# Side-chain swaps in a nanobody against a Nonomuraea carrier domain

The target is a carrier domain-containing protein from Nonomuraea.

Target sequence: MDELHEIVTSLIEKTLGMAAGELGPDTELNSAGLTSLRMVELLTELEERLSIEFPDEMIEPGTFRSARSLTDSVRRLVL

Starting nanobody, numbered sequentially along the chain: QVQLQESGGGLVQAGGSLRLSCAGSGRLSDAAELAWFRQAPGKEREFVSSIFSPGDLTVYRDSVKGRFTIARDNAANAVYLQMNSLKPEDTAVYYCAAKYRGESSGYWGQGTQVTVSS

Predicted structure:
């Protein structure tokens, strides 16, 4: 509903080497190539860009399932 | 303890502009996020815009994107919301908020009324 989803989607696309707009909100990220190494890279970039820290309990498979699920988790860490 | 105070609200005709200001008793340049929210009568408080630090990444609610601009001024210890092309549906009490790194909740101002007449 706001630019936050676009920002998160863009960072996932960059991490996975996808073209802008290629990633759907419910596309399963593991199927799109989100390996453990890429997940660490994505997490680091999100934390730097948005000045947030993911708590350990949030670092779980459900959080990184899709752009939608990751955006929902990020929303809990911003105002 | 940070205290926030909004100013700049008022009555304006549709199509007009207003600039809101938010001053803080603490250093706003140290906040991880500075934001504007609004609440119209009978509605839930809703997100308007944020600016993150460092890097000054800005985020907008879709309905205000292109019309509103959030900006920070570290020298003045303030954050602003420039509101252009105002519409009656922008009528609300506008709140400034700040969230600091390592804190689970933010600090909120008392709000300033913006009324857009048609």
């Amino acid at each position: 509903m706001d630019e936050l989803h676009e920002i998160v989607t863009s960072l996932i696309e960059k991490t996975l080497g996808m073209a802008a707009g290629e990633l759907g909100p419910d596309t399963e990220l593991n199927s799109a190539g989100l390996t453990s190494l890429r997940m660490v890279e994505l997490l680091t970039e999100l934390e730097e860009r948005l000045s947030i820290e993911f708590p350990d309990e949030m670092i779980e498979p459900g959080t990184f399932r899709s752009a939608r699920s990751l955006t929902d988790s990020v929303r809990r860490l911003v105002l | 303890q940070v205290q926030l105070q909004e100013s700049g609200g008022g009555l304006v005709q549709a199509g007009g502009s207003l600039r809101l200001s938010c001053a803080g008793s603490g250093r706003l340049s140290d906040a991880a996020e500075l934001a504007w929210f609004r609440q119209a009568p009978g509605k839930e408080r809703e997100f308007v815009s944020s600016i993150f630090s460092p890097g000054d990444l800005t985020v907008y609610r879709d309905s205000v994107k292109g019309r509103f601009t959030i900006a920070r001024d570290n020298a003045a210890n303030a954050v602003y919301l420039q509101m252009n092309s105002l519409k009656p549906e922008d009528t609300a009490v506008y709140y400034c908020a700040a969230k600091y790194r390592g804190e689970s909740s933010g600090y909120w101002g008392q709000g300033t009324q913006v009324t857009v007449s048609s």

All structures and outcomes here come from computer predictions, not laboratory measurements.

## F52->N

The binder is altered by F52->N, and its predicted grip on the target is greatly loosened. In the starting design, this CDR2 phenylalanine rests against the target's L50 and V78. With asparagine, the complex has no reliable predicted arrangement. A small polar amide is presumably a poor substitute for an aromatic ring beside these greasy side chains.

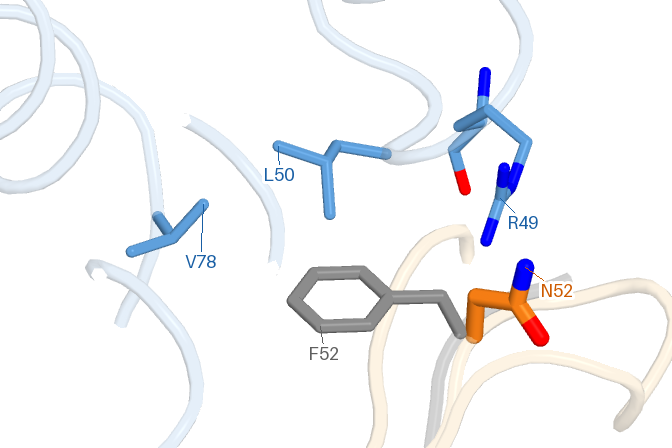
F52->N overlaid on the earlier pose, with the old side chain in gray, the new one in orange and target residues R49, L50 and V78 in blue. Dashes in these pictures mark polar contacts in a single prediction; the text counts only contacts that most of the models share.

## A97->S

A97->S versus the starting design: much weaker predicted binding. The CDR3 alanine touches L79, the last residue of the target chain, and the serine variant cannot be placed with confidence. Serine adds only a hydroxyl, which suggests that this spot has little tolerance for extra size or polarity.

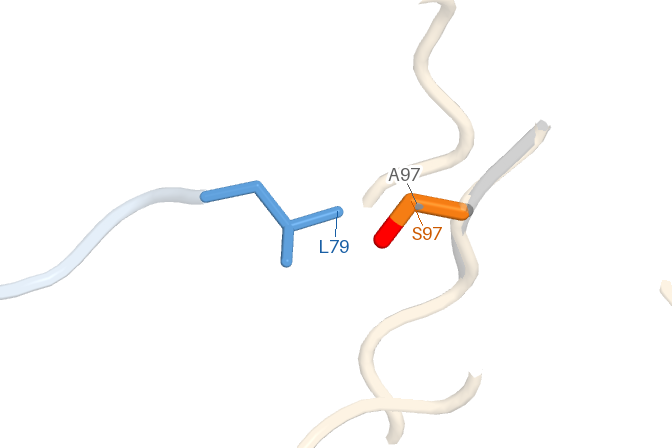
A97->S overlaid on the earlier pose, beside target L79.

## A97->M

A97->M probably impairs binding severely, according to the model. Methionine is hydrophobic and might seem a natural partner for the target's L79, but alanine's contact gives way to an uncertain docking. The binder's E33, F37 and K99 also surround that leucine, so there may be no room for a longer chain.

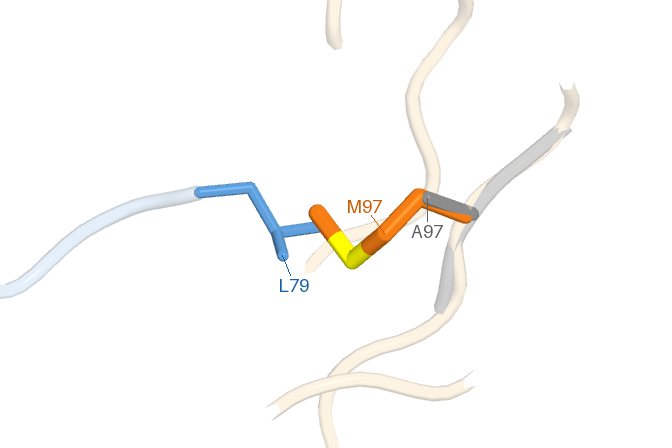
A97->M overlaid on the earlier pose, next to target L79.

## E33->R

With E33->R, the modelled hold on the target slackens dramatically. The CDR1 glutamate lies against the target's V78 and L79 and hydrogen bonds to the L79 backbone. Arginine leaves no dependable binding geometry. It is longer and oppositely charged, and probably cannot reproduce glutamate's fit and hydrogen bond.

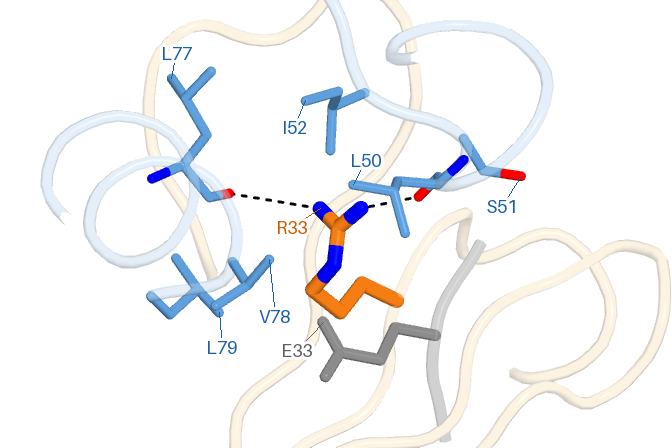
E33->R near target L50, S51, I52 and L77 through L79.

## F52->W

F52->W against the starting design: far weaker in the prediction. Tryptophan keeps the aromatic character of the side chain that meets the target's L50 and V78, yet the model no longer settles on a convincing complex. Taken with the asparagine result, this suggests that phenylalanine's size and shape matter along with its hydrophobicity.

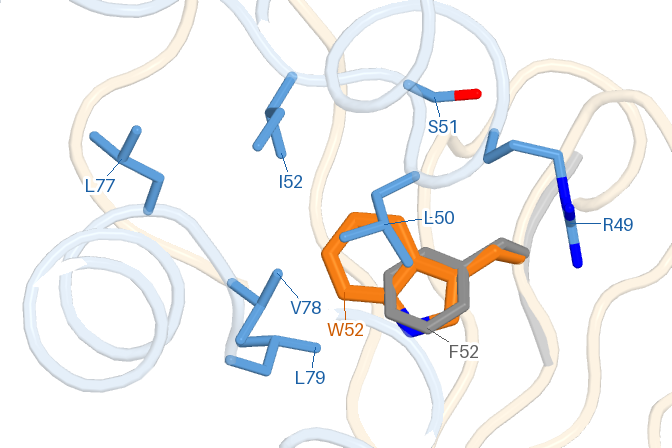
F52->W overlaid on the earlier pose, among target R49 through I52 and L77 through L79.

## S53->I

S53->I is predicted to improve binding. This CDR2 position hydrogen bonds to the target's S51 through its own backbone, and the bond survives the swap. Isoleucine picks up no new target contact, so the contacts do not explain the gain, though a branched side chain could help shape the loop. This variant becomes the current lead.

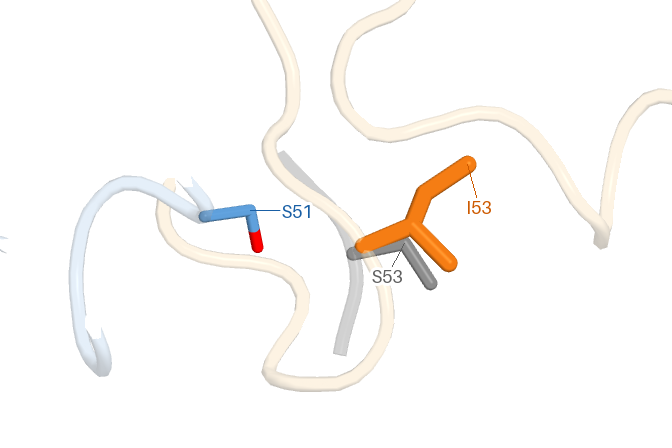
S53->I alongside target S51.

## R101->K

The lead is altered by R101->K, and its predicted grip stays about as it was. In the current lead, this CDR3 arginine only grazes the target's S51, whereas lysine leans against the target's E53. Either long, positive side chain seems acceptable near that acidic residue. The lead keeps R101.

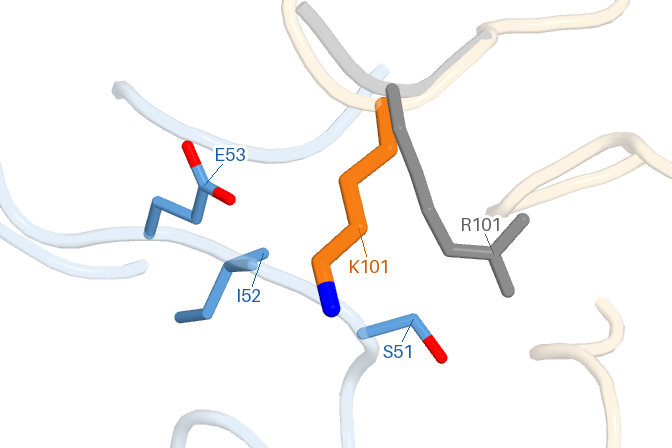
R101->K with target S51, I52 and E53.

## A97->L

A97->L versus the current lead: much weaker computed binding. Alanine's contact with the target's L79 is again replaced by an unreliable placement. Leucine joins serine and methionine in faring badly here, which points to a tight space that suits a methyl group.

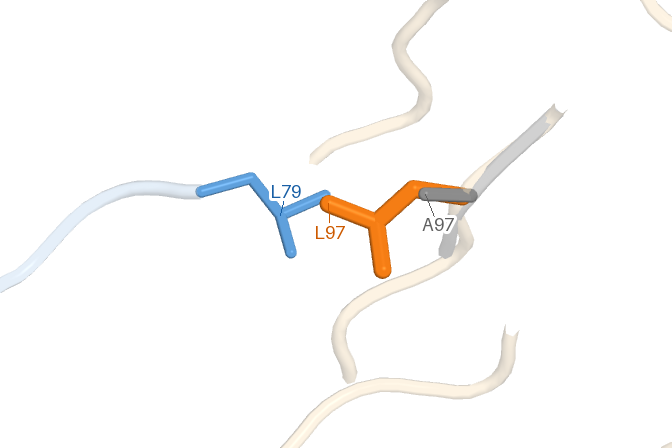
A97->L overlaid on the earlier pose, close to target L79.

## F52->G

F52->G is expected to impair binding badly. Glycine removes the ring that covers the target's L50 and V78, and no trustworthy complex emerges. A polar side chain, a larger ring and no side chain at all have each fallen far short, so phenylalanine appears closely matched to this patch.

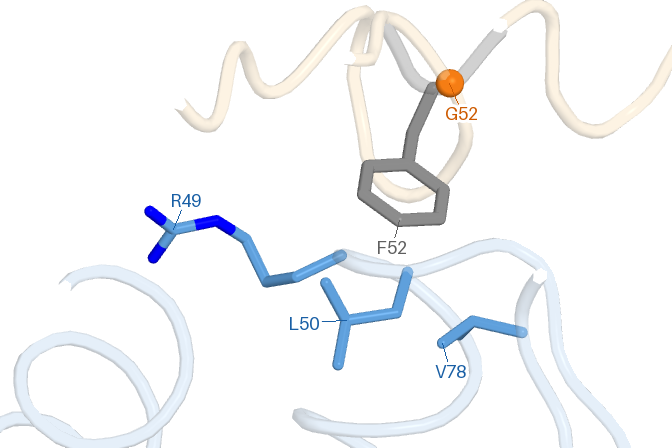
F52->G overlaid on the earlier pose, facing target R49, L50 and V78.

## A32->G

The swap A32->G tightens the binder's predicted grip. This CDR1 position only brushes the target's S51, both before and after, but contacts shift around it. The binder's R101 settles against S51, its L57 leaves the target's R49, and its D62 no longer sits near the target's like-charged E6.

Losing the methyl group may give the loop room or flexibility to seat differently, and easing the repulsion between acids could also help. The current lead now carries A32->G/S53->I.

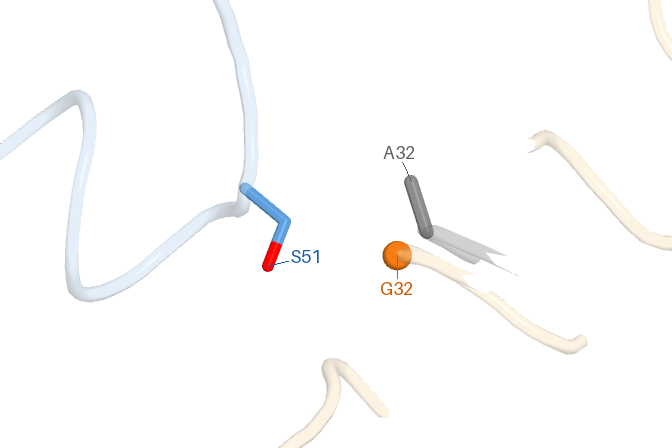
A32->G beside target S51.

## V59->M

V59->M compared with the current lead: roughly equivalent in the model. The CDR2 valine touches the target's M1 and E3. Methionine keeps E3 and trades M1 for L4 and I7 on the target's first helix, while the binder's R101 gains contact with the target's E53. The extra reach brings no clear benefit, suggesting some latitude at this position. The lead retains V59.

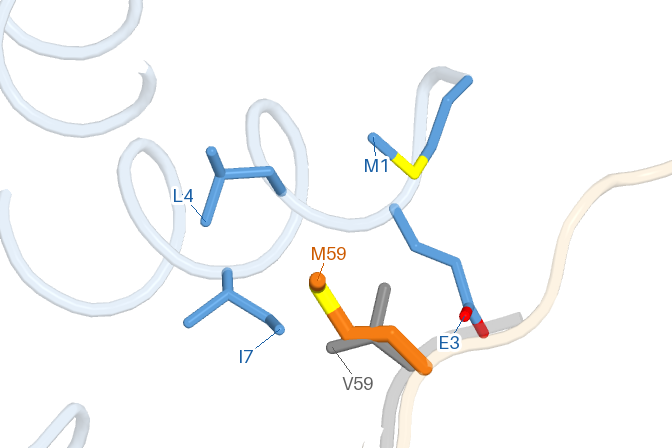
V59->M with target M1, E3, L4 and I7.

## G32->P

G32->P probably impairs binding heavily, going by the prediction. Like glycine, proline makes only glancing contact with the target's S51. Elsewhere, the binder's R101 comes off S51 and its F47 comes off the target's M1. The binder's D62 is once more near the target's E6, although K65 gains a salt bridge to that same glutamate. Proline's rigid ring may deny the loop the room or freedom that glycine allows.

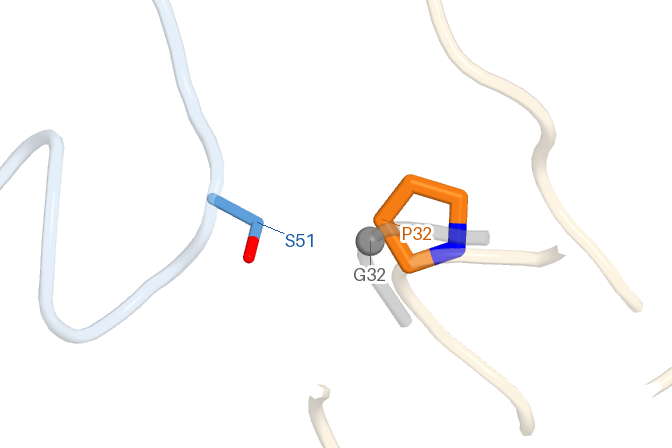
G32->P next to target S51.

## A97->M on the A32->G/S53->I background

A97->M is now applied to the current lead, and the predicted grip is greatly loosened. Alanine still touches the target's L79 in this background, and methionine again leaves the docking unresolved. The swaps in CDR1 and CDR2 do not seem to have opened any space here.

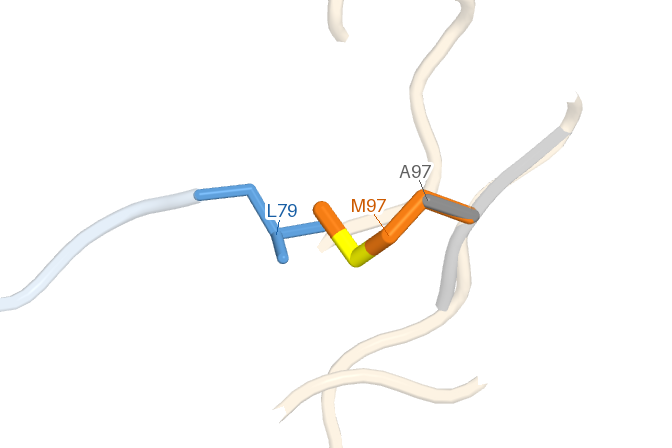
A97->M overlaid on the earlier design's pose, by target L79.

## E33->F

E33->F versus the current lead: far weaker modelled binding. Glutamate both touches the target's L79 and hydrogen bonds to its backbone, while the phenylalanine variant has no credible placement. A ring could in principle sit against leucine, but it is bulky and cannot supply that hydrogen bond.

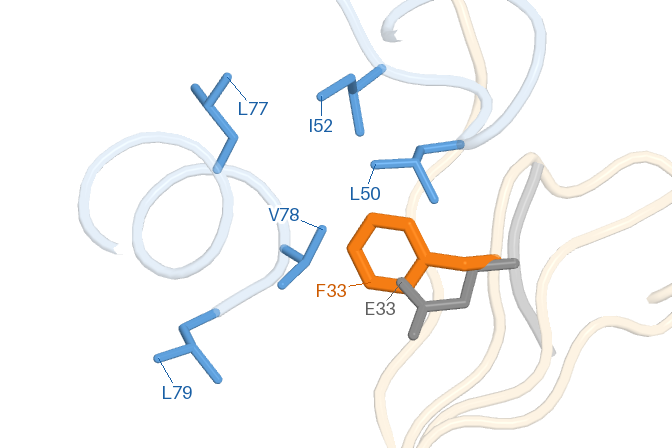
E33->F among target L50, I52 and L77 through L79.

## E33->M

E33->M is predicted to impair binding sharply. Methionine is flexible and closer to glutamate in size, yet the contacts with the target's L79 give way to another uncertain complex. Arginine, phenylalanine and methionine all lack the carboxylate, so that group and its hydrogen bond are the likeliest reason glutamate is preferred.

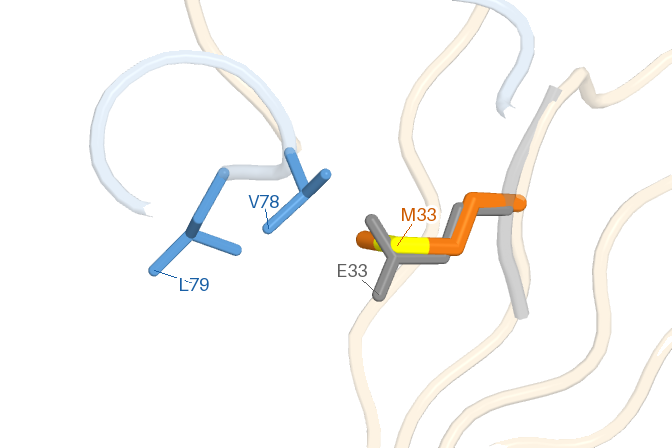
E33->M near target V78 and L79.

## A31->F

The binder takes A31->F, and its computed hold on the target tightens. Neither alanine nor phenylalanine at this CDR1 position makes a consistent target contact. The gains appear in CDR3, where K99 now meets the target's V78, and R101 lies against the target's E53 and hydrogen bonds to the backbone of its E47.

The effect is presumably indirect, perhaps through the way the binder's loops sit together. The current lead becomes A31->F/A32->G/S53->I.

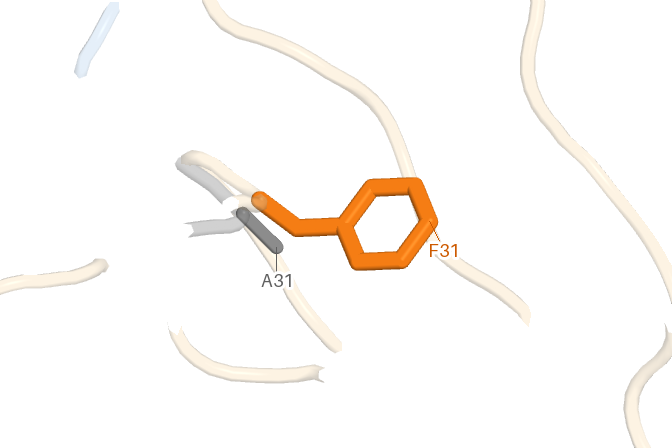
A31->F, with no target residue near enough to be drawn.

## G32->N

G32->N against the current lead: much weaker predicted binding. In this lead, glycine's backbone hydrogen bonds to the target's S51. Asparagine merely rests against S51, and the binder's R101 loses its hydrogen bond to the target's E47 backbone. Alanine, proline and asparagine all trail glycine, which suggests that a side chain here hinders the loop's approach. The lead keeps G32.

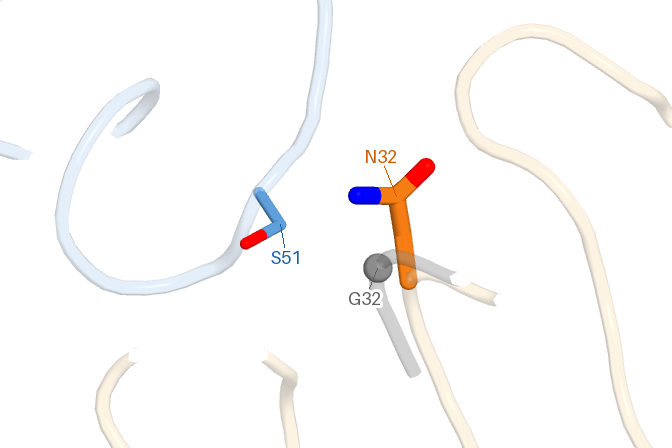
G32->N alongside target S51.

## What this target wants from a binder

The best design overall carries A31->F/A32->G/S53->I. It is predicted to bind far better than the starting nanobody, with a confidently modelled interface.

Final sequence: QVQLQESGGGLVQAGGSLRLSCAGSGRLSDFGELAWFRQAPGKEREFVSSIFIPGDLTVYRDSVKGRFTIARDNAANAVYLQMNSLKPEDTAVYYCAAKYRGESSGYWGQGTQVTVSS

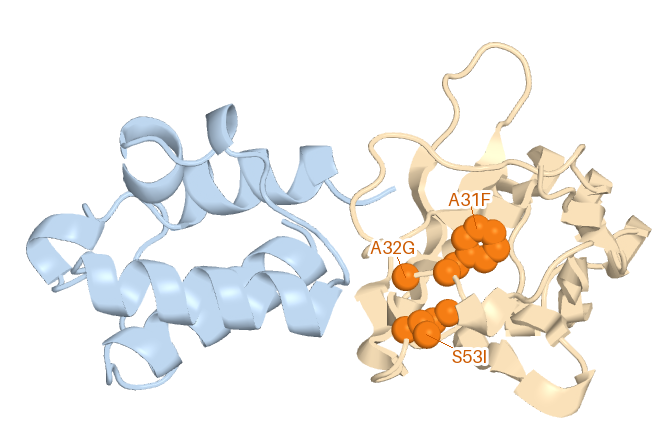
The whole final complex, with the target in pale blue, the binder in pale orange and the side chains that differ from the start as orange spheres.

The predictions favor a close fit around the end of the target chain. The target's L79 is surrounded by the binder's E33, A35, F37, A97 and K99, with backbone hydrogen bonds from E33 to L79 and from K99 to the target's L77. They favor glutamate at binder position 33, alanine at 97, and phenylalanine at 52 to cover the target's L50 and V78.

Around the target's S51, the model prefers glycine at binder position 32 and isoleucine at 53, both hydrogen bonding through their backbones. Phenylalanine at 31 seems to help from outside the interface. A long, positive side chain suits position 101, where arginine ends up in a salt bridge with the target's E53, and lysine did about as well in an earlier background.

Near the start of the target chain, the binder's L57 meets I7, its Y60 backbone hydrogen bonds to E3, and its K65 forms a salt bridge with E3. These positions were not varied, though nearby position 59 accepts valine or methionine.

The predictions argue against enlarging A97, giving up the carboxylate at 33, changing the ring at 52 or restoring a side chain at 32. They favor keeping the residues that grip the target's L50, V78 and L79 intact and tuning the loops around them.